# Substitutions in an antibody Fv modelled against an actinomycete monooxygenase

The starting design is an antibody Fv that sits across helices and a neighbouring strand of a monooxygenase from Actinomycetes. All structures and effects on binding are computed, so they are plausible estimates and not measurements.

Target: MTAENGLTAGTPGSPVTFINVFEISADELDAFVGKWEERARLMRDKPGFIDSRMHRARSSDSRFQLVNVSHWESQEAWEAATADPDFSARTRAAREGAKQPVTPNPAVYDVVVELTAP

Starting design: VH: QVQLVQSGAEVKKPGASVKVSCKASGYTFTSYRMNWVRQATGQGLEWMGWINPKYDIAGYAQKFQGRVTMTRNTSISTAYMELSSLRSEDTAVYYCARAFGRYDFSTLLYWGQGTTVTVSS VL: QSVLTQPPSVSAAPGQKVTISCSGSSSNDIGGGVSWYQQLPGTAPKLLIYDDNKRPSGIPDRFSGSKSGTSATLGITGLQTGDEADYYCGTGDNWDILGVVFGGGTKLTVL

Backbone model:
């Protein structure tokens, strides 16, 4: 059961990680990434944006061909940016323009373990 | 016991605005998004948007962008939905509905009793 | 905007079972978790099923959900006259704003 107690609402000033994992056919990759980059540039100018990376799977056999990982100064910043109507309009256009199925799997994460090389 | 209690029925003329309230109890108001859903007589459910009451941030369905404002007052655990430039097709029952979890974007667990808004000349 | 298609009505006798379908144009239309809501006459909707097939506390196991391909299904067994209601599917918009999309609704008549 997903419980409200499993979330740290309003973690004071802590960055959050947004990850979107895509099931998408190889035929759609270049077009999807191009449209994605256009709307990601809107995010770049939003308060609290840190960075964003779109990853393409090395193997065409991978179920998840694209993974976006982005970092935000706070959940508040991320929510405000995603609620922007211009961003929403571009996201809708991308959905409507896809010629084959695309399944996004977006979620927000906190870091619970962090390890760095010595 | 989670409860969502909405304000009473409203009758409005075209062009006016309406503001419906939803008072929450039985849980931590700021921990969950509050959604607004409407239903015209004999019609289906239509999602209007959400507010995150902790941050006072709202996201609106495209159809209502520019006409709807969702707000809240955390000191009295109350969410509000205001719809402006009313038309006869805005006649409906308006519901508030609390999200299932803090990051659950698709599930509406607790619902208010509904507020009837009638828009007539 | 995505459209989730439900049959307008279904009916069955007390004690029987029915299923109610909820179909998208593609699997993208139901790619998020599917929920089901019961709306008894004159009342607010009530959550029956979430995340395709899970029941919230207090919902009897004669209500079930499943999803395959472009379609989700609500199953109701042991029909009771009190089950006469409108039933809606809902799913998340995993593309945008993370809002909710509802099906058109199905009226269940228990004869």
């Amino acid at each position: 059961m997903t419980a409200e107690n499993g979330l740290t609402a309003g973690t004071p000033g802590s960055p959050v990680t947004f990850i979107n994992v895509f099931e998408i056919s190889a035929d759609e990759l270049d077009a999807f990434v191009g449209k994605w980059e256009e709307r990601a540039r809107l995010m770049r100018d939003k308060p609290g944006f840190i960075d964003s990376r779109m990853h393409r799977a090395r193997s065409s056999d991978s179920r998840f061909q694209l993974v976006n990982v982005s970092h935000w100064e706070s959940q508040e910043a991320w929510e405000a940016a995603t609620a922007d109507p211009d961003f929403s309009a571009r996201t809708r256009a991308a959905r409507e323009g896809a010629k084959q199925p695309v399944t996004p799997n977006p979620a927000v994460y906190d870091v619970v373990v962090e390890l760095t090389a010595p | 016991q989670v409860q969502l209690v909405q304000s009473g029925a409203e009758v409005k003329k075209p062009g006016a605005s309406v503001k419906v309230s939803c008072k929450a109890s039985g849980y931590t108001f700021t921990s969950y998004r509050m959604n607004w859903v409407r239903q015209a007589t004999g019609q289906g459910l239509e999602w209007m948007g959400w507010i995150n009451p902790k941050y006072d941030i709202a996201g609106y369905a495209q159809k209502f962008q520019g006409r709807v404002t969702m707000t809240r007052n955390t000191s009295i655990s109350t969410a509000y939905m205001e719809l402006s430039s009313l038309r006869s097709e805005d006649t409906a029952v308006y519901y508030c509905a609390r999200a299932f979890g803090r990051y659950d974007f698709s599930t509406l667990l607790y619902w208010g009793q509904g507020t009837t808004v009638t828009v007539s000349s | 905007q995505s459209v989730l298609t439900q049959p307008p009505s279904v009916s069955a006798a007390p004690g029987q079972k029915v299923t109610i379908s909820c179909s998208g144009s593609s699997s993208n239309d139901i790619g998020g978790g599917v929920s089901w809501y019961q709306q008894l006459p004159g009342t607010a909707p009530k959550l029956l099923i979430y995340d395709d097939n899970k029941r919230p506390s207090g919902i009897p196991d004669r209500f079930s959900g499943s999803k395959s391909g472009t379609s989700a299904t609500l199953g109701i067994t042991g029909l009771q006259t009190g089950d006469e209601a409108d039933y809606y599917c809902g799913t998340g918009d995993n593309w945008d704003i993370l809002g909710v999309v509802f099906g058109g609704g199905t009226k269940l008549t228990v004869l």

HC and LC denote the binder's heavy and light chains, each numbered sequentially. HC Arg33 forms a salt bridge with target Glu79, while HC Tyr55 and Ile57 rest on the same acidic helix. LC Asp29 and Asp93 pair with target Arg95, and LC Trp95 lies between helical residues and the strand carrying target Pro104. Each mutant is made from, and compared with, the incumbent, the best design so far.

## HC p.Phe100Leu and LC p.Asp93Gly

As a result of HC p.Phe100Leu and LC p.Asp93Gly, much predicted affinity is lost. HC Phe100 has no stable target contact, whereas glycine at LC 93 in CDR-L3 removes the carboxylate that pairs with target Arg95. That loss is the likelier cause, although the mutant cannot be placed reliably on the target.

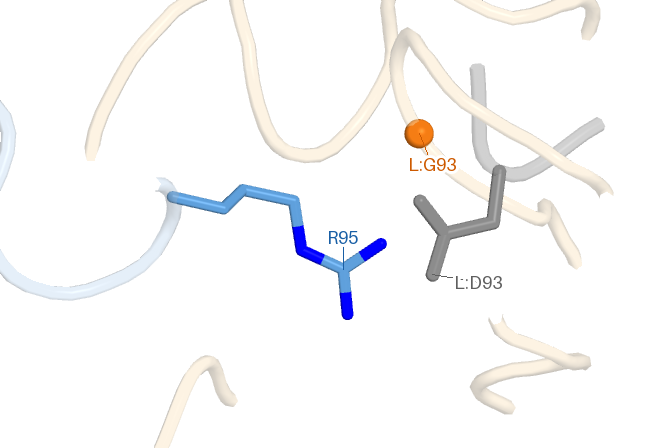
LC p.Asp93Gly beside target Arg95, with the old side chain in gray, the new residue in orange and the target in blue. Each close-up shows one of several predicted models, with close polar atoms joined by dashes; some don't hold up in repeat predictions, and the text doesn't count them.

## HC p.Tyr103Asp and LC p.Trp95Pro

For HC p.Tyr103Asp with LC p.Trp95Pro, the prediction is far worse binding. HC Tyr103 in CDR-H3 lies against target Gln75 and hydrogen-bonds to it. LC Trp95 contacts target Phe32, Thr91, Ala94, Arg95, Val102 and Pro104. Both aromatic surfaces disappear and the binding mode becomes uncertain, so either substitution could be responsible.

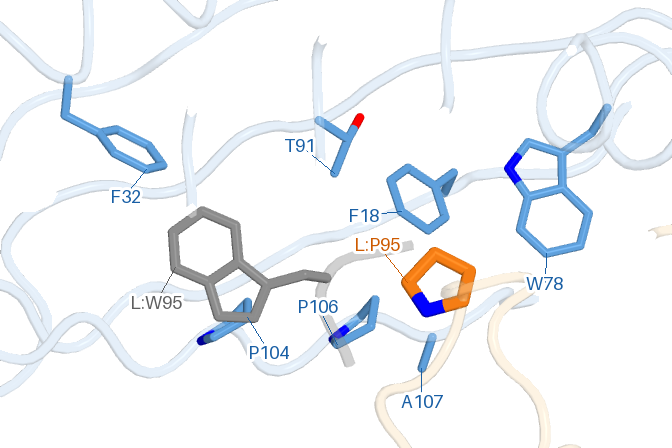
LC p.Trp95Pro, overlaid on the incumbent's pose, near target Phe32, Trp78, Thr91 and Pro104.

## HC p.Phe100Arg and LC p.Trp95Pro

Modelled with the target, the HC p.Phe100Arg, LC p.Trp95Pro mutant appears to be a weaker binder. No dependable pose emerges. The arginine adds charge at a CDR-H3 position that had no steady contact, while proline removes the broad indole surface and may also distort CDR-L3.

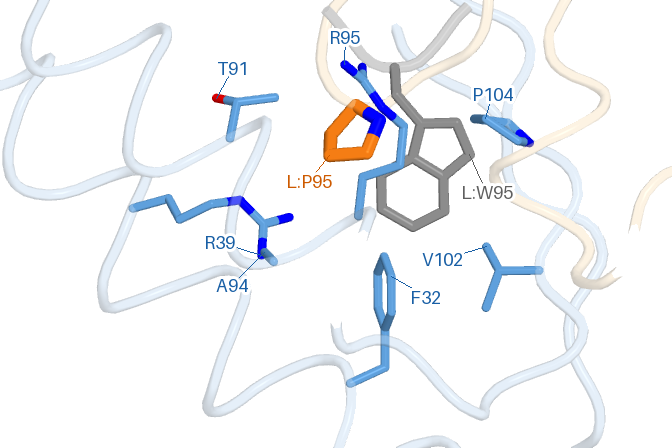
LC p.Trp95Pro among target Phe32, Thr91, Ala94, Arg95 and Pro104.

## LC p.Asn28Ile and LC p.Asp93Gln

Against the incumbent, the LC p.Asn28Ile, LC p.Asp93Gln mutant is predicted to be much the weaker binder. LC Asn28 in CDR-L1 hydrogen-bonds to target Thr103 and the backbone of target Val102, which an isoleucine side chain cannot do. Glutamine at LC 93 is polar but offers target Arg95 no countercharge. Both losses may matter, and the mutant's placement is unresolved.

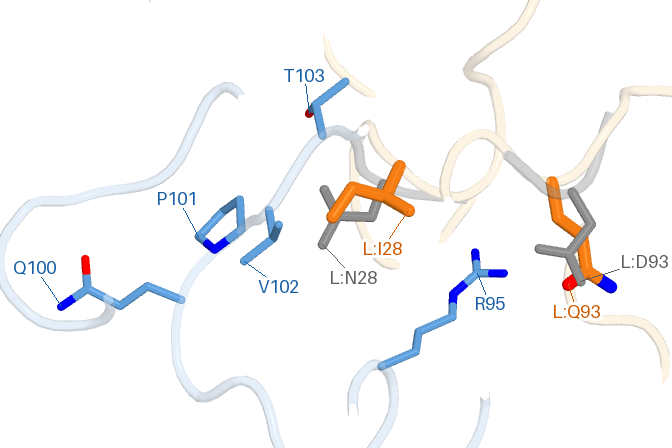
LC p.Asn28Ile and p.Asp93Gln, overlaid on the incumbent's pose, near target Arg95, Val102 and Thr103.

## HC p.Lys54Glu and LC p.Trp95Pro

With HC p.Lys54Glu and LC p.Trp95Pro, computed affinity falls steeply. HC Lys54 in CDR-H2 only grazes target Gly10, so its charge reversal is the less obvious suspect. As in the earlier mutants lacking LC Trp95, the complex is poorly defined, which points to the shared substitution.

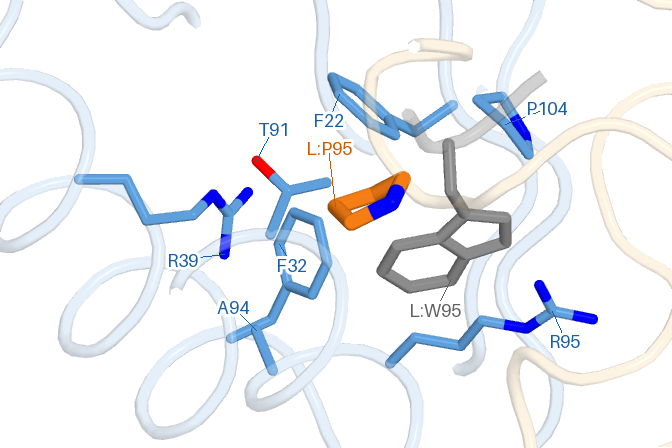
LC p.Trp95Pro with target Phe22, Phe32, Thr91, Arg95 and Pro104.

## HC p.Arg33Ser

HC p.Arg33Ser alone results in a large loss of predicted affinity. Serine is short and uncharged and cannot reproduce the salt bridge from CDR-H1 to target Glu79. The mutant finds no convincing pose, suggesting that this charge pair anchors the heavy chain on the acidic helix.

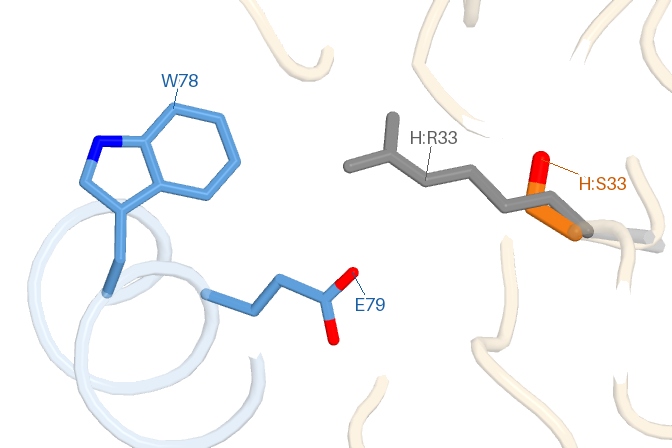
HC p.Arg33Ser beside target Trp78 and Glu79.

## HC p.Lys54Gln and LC p.Asn94Asp

For HC p.Lys54Gln with LC p.Asn94Asp, the expectation is essentially unchanged binding. The pose shifts, and HC Gln54 brushes target Pro12 instead of Gly10. LC Asp94 still rests on target Pro104 but loses the hydrogen bond to its backbone and the contact with target Pro106. The salt bridge from LC Asp29 to target Arg95 also goes. These interactions seem dispensable, and the starting design remains the incumbent.

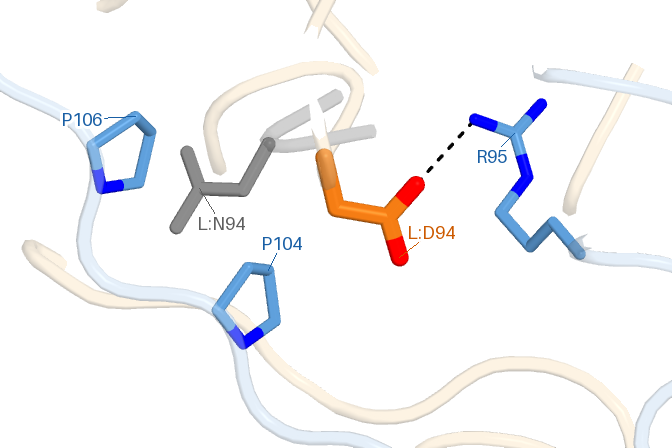
LC p.Asn94Asp with target Arg95, Pro104 and Pro106.

## HC p.Phe100Leu

In the modelled complex, the HC p.Phe100Leu mutant seems no different as a binder, and it is not retained. Neither side chain engages the target steadily. Elsewhere, HC Gln62 loses its hydrogen bond to target Arg92 and LC Trp95 its contact with target Thr91, at no evident cost. This tolerance implicates LC p.Asp93Gly in the first mutant's decline.

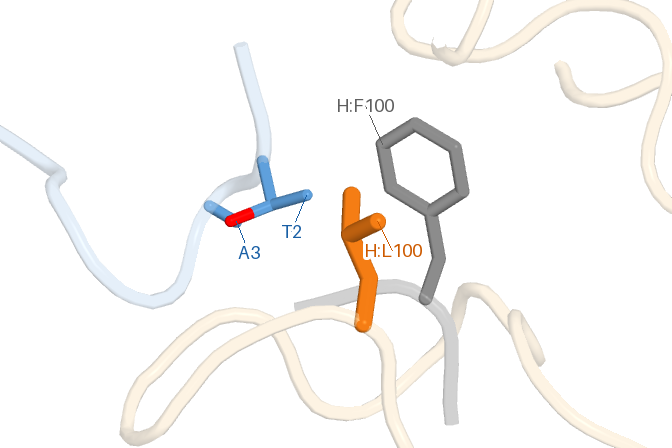
HC p.Phe100Leu with target Thr2 and Ala3.

## HC p.Ala58Thr and LC p.Gly92Arg

Compared with the incumbent, the HC p.Ala58Thr, LC p.Gly92Arg mutant is predicted to be the stronger binder, and it takes over. HC 58 only skims target Ala83 before and after. LC Gly92 has no stable contact, but the arginine hydrogen-bonds to the backbone of target Pro106, a suitable acceptor for a long donor side chain. The pose shifts, bringing HC Phe105 against target Glu79 and LC Asn28 against target Thr103. The arginine is the more plausible contributor, though neither substitution is tested alone.

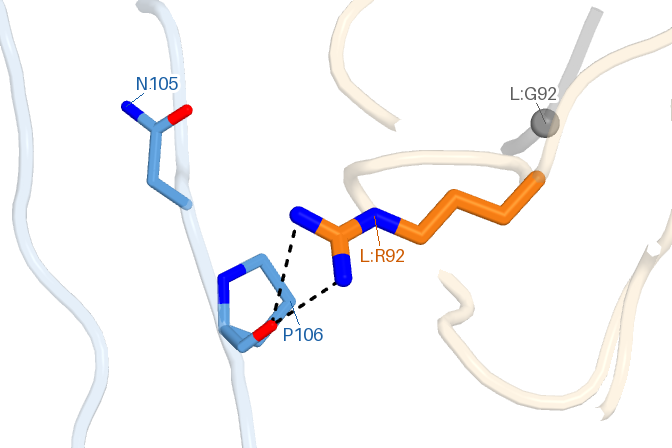
LC p.Gly92Arg beside target Asn105 and Pro106.

## HC p.Ile57Arg and LC p.Gly31Asn

With HC p.Ile57Arg and LC p.Gly31Asn, predicted affinity drops sharply. HC Ile57 in CDR-H2 sits against target Glu76 and Ala80, where a long, charged side chain may fit poorly despite the nearby acids. LC Gly31 has no steady contact, but replacing it could strain CDR-L1. Without a reliable pose, both explanations remain open.

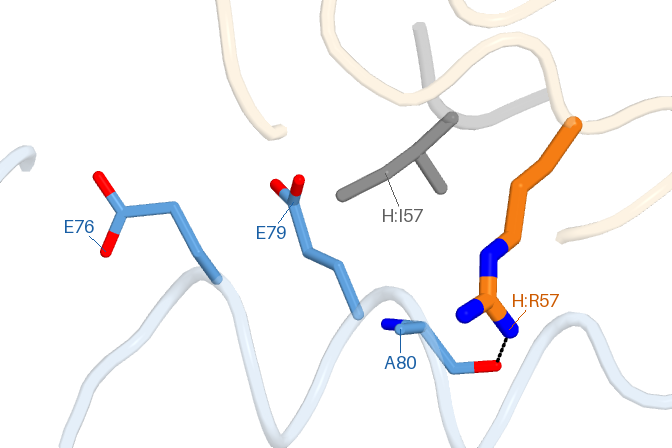
HC p.Ile57Arg with target Glu76, Glu79 and Ala80.

## HC p.Ile57His and LC p.Asp93Thr

HC p.Ile57His and LC p.Asp93Thr together cost a great deal of computed affinity. Histidine replaces an aliphatic contact on the helix with a polar ring, and threonine cannot form the salt bridge to target Arg95. The complex is again ill defined, and the lost charge alone might account for that.

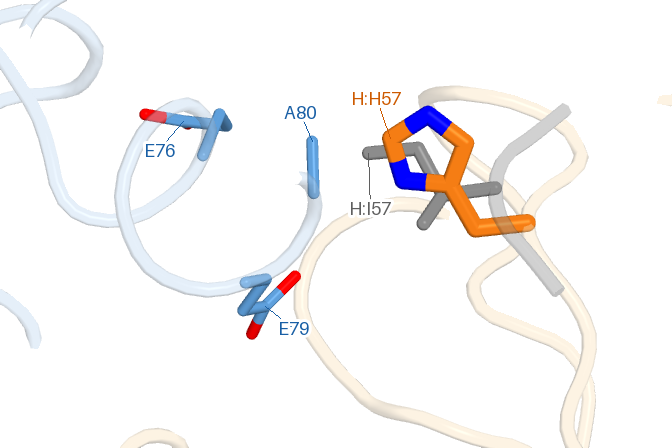
HC p.Ile57His with target Glu76, Glu79 and Ala80.

## HC p.Tyr103Phe and LC p.Arg92Gly

For HC p.Tyr103Phe with LC p.Arg92Gly, far worse binding is expected. Phenylalanine keeps the ring that meets target Gln75 but lacks the hydroxyl, while the return to glycine removes the hydrogen bond to target Pro106. The mutant has no trustworthy pose, and the two effects cannot be separated.

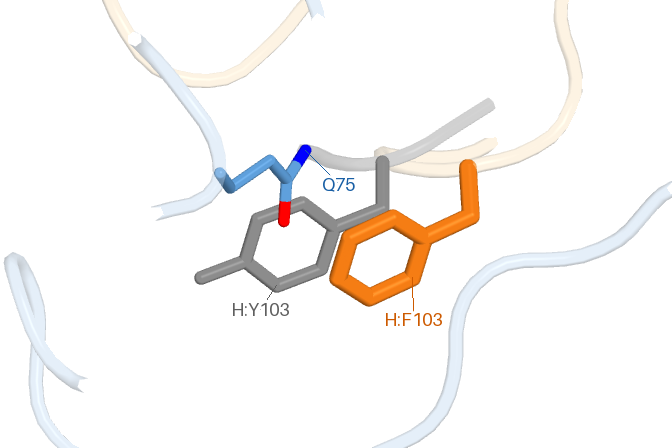
HC p.Tyr103Phe beside target Gln75.

## LC p.Trp95Pro

When modelled, the single LC p.Trp95Pro mutant appears to be a far weaker binder. It no longer settles into a clear position, and here no second substitution shares the blame. Proline presumably cannot cover the largely nonpolar patch around target Phe32, Val102 and Pro104, and it also restricts the loop backbone.

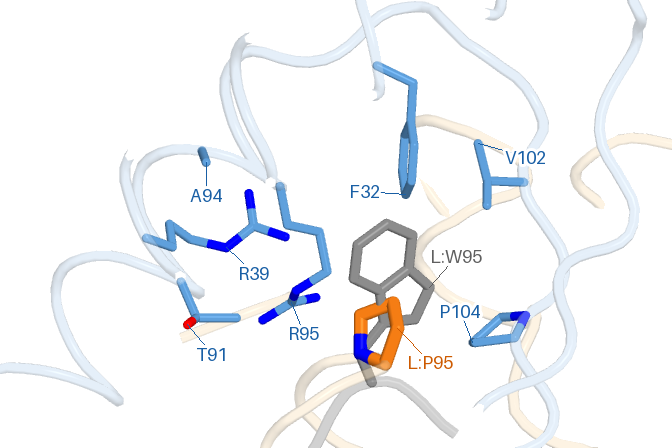
LC p.Trp95Pro among target Phe32, Ala94, Arg95, Val102 and Pro104.

## LC p.Asp29Thr and LC p.Tyr50Phe

The LC p.Asp29Thr, LC p.Tyr50Phe mutant is predicted to bind more strongly than the incumbent, and replaces it. LC Asp29 has already lost its original salt bridge, and neither this CDR-L1 position nor framework position LC 50 holds a steady contact before or after. LC Asn28 exchanges its packing against target Thr103 for a hydrogen bond to target Arg95. The benefit may be indirect and cannot be assigned to either substitution.

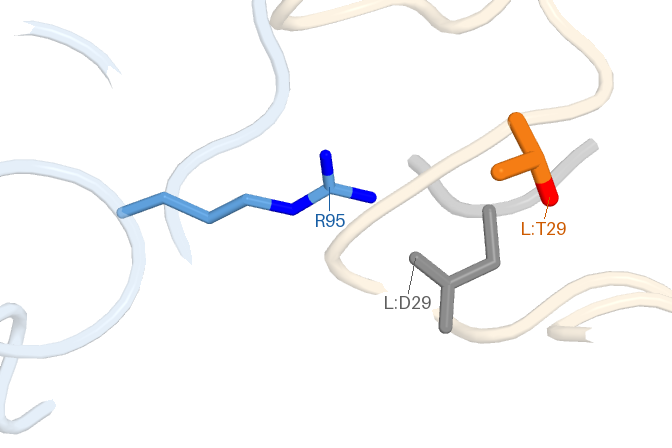
LC p.Asp29Thr with target Arg95.

## LC p.Gly99Val

With LC p.Gly99Val, predicted affinity rises, and the substitution is retained. Neither residue engages the target steadily, and hydrogen bonds are lost from LC Asn28 to target Arg95 and from LC Asn94 to the backbone of target Pro104. Valine may stiffen CDR-L3, but the contacts do not explain the gain.

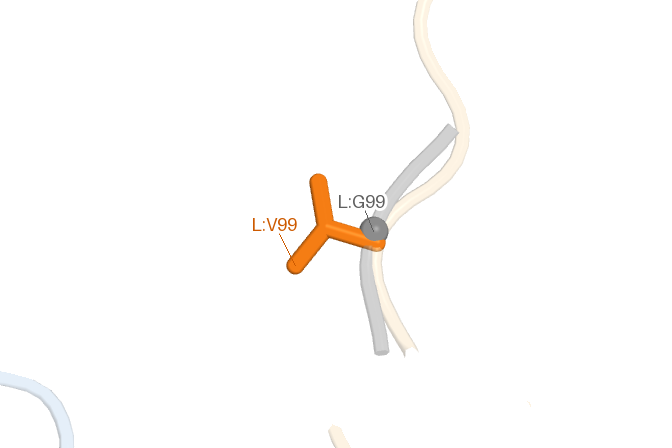
LC p.Gly99Val, with no target residue close enough to be drawn.

## The final design and what the target favors

The best design carries HC p.Ala58Thr with LC p.Asp29Thr, p.Tyr50Phe, p.Gly92Arg and p.Gly99Val. It is predicted to bind far better than the start, and its interface is modelled with confidence.

Final design: VH: QVQLVQSGAEVKKPGASVKVSCKASGYTFTSYRMNWVRQATGQGLEWMGWINPKYDITGYAQKFQGRVTMTRNTSISTAYMELSSLRSEDTAVYYCARAFGRYDFSTLLYWGQGTTVTVSS VL: QSVLTQPPSVSAAPGQKVTISCSGSSSNTIGGGVSWYQQLPGTAPKLLIFDDNKRPSGIPDRFSGSKSGTSATLGITGLQTGDEADYYCGTRDNWDILVVVFGGGTKLTVL

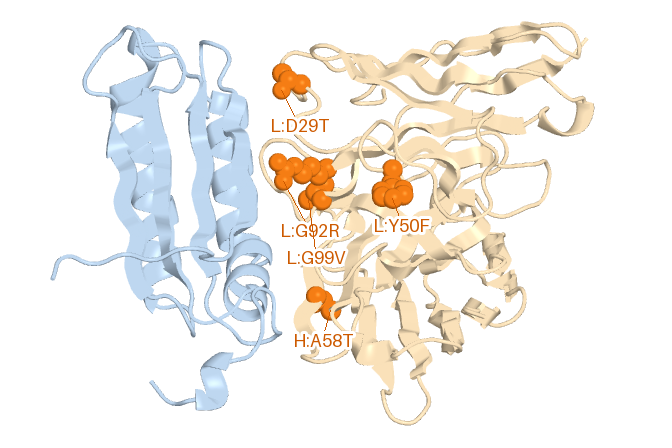
The final complex, with the target in pale blue, the binder in pale orange and side chains that differ from the start as orange spheres.

The predictions favor a large aromatic residue, LC Trp95, on the patch around target Phe32 and Pro104, together with complementary charges: basic HC Arg33 for target Glu79 and acidic LC Asp93 for target Arg95. Single substitutions support the first two positions, while the case for LC 93 rests on double mutants.

More tentatively, they favor a long hydrogen-bond donor at LC 92 facing the backbone of target Pro106, an aliphatic residue at HC 57, and tyrosine at HC 103, which now meets target Gly10 as well as Gln75. Hydrophobic HC Phe105, LC Ile97 and LC Leu98 cover target Trp78 in the final model, though none is varied. Valine is preferred to glycine at LC 99 even without a steady contact.

The modelled interface tolerates HC Gln54 with LC Asp94, and also HC Leu100. The changes to avoid, according to the predictions, are proline at LC 95, loss of charge at HC 33 or LC 93 and, less certainly, bulky polar residues at HC 57.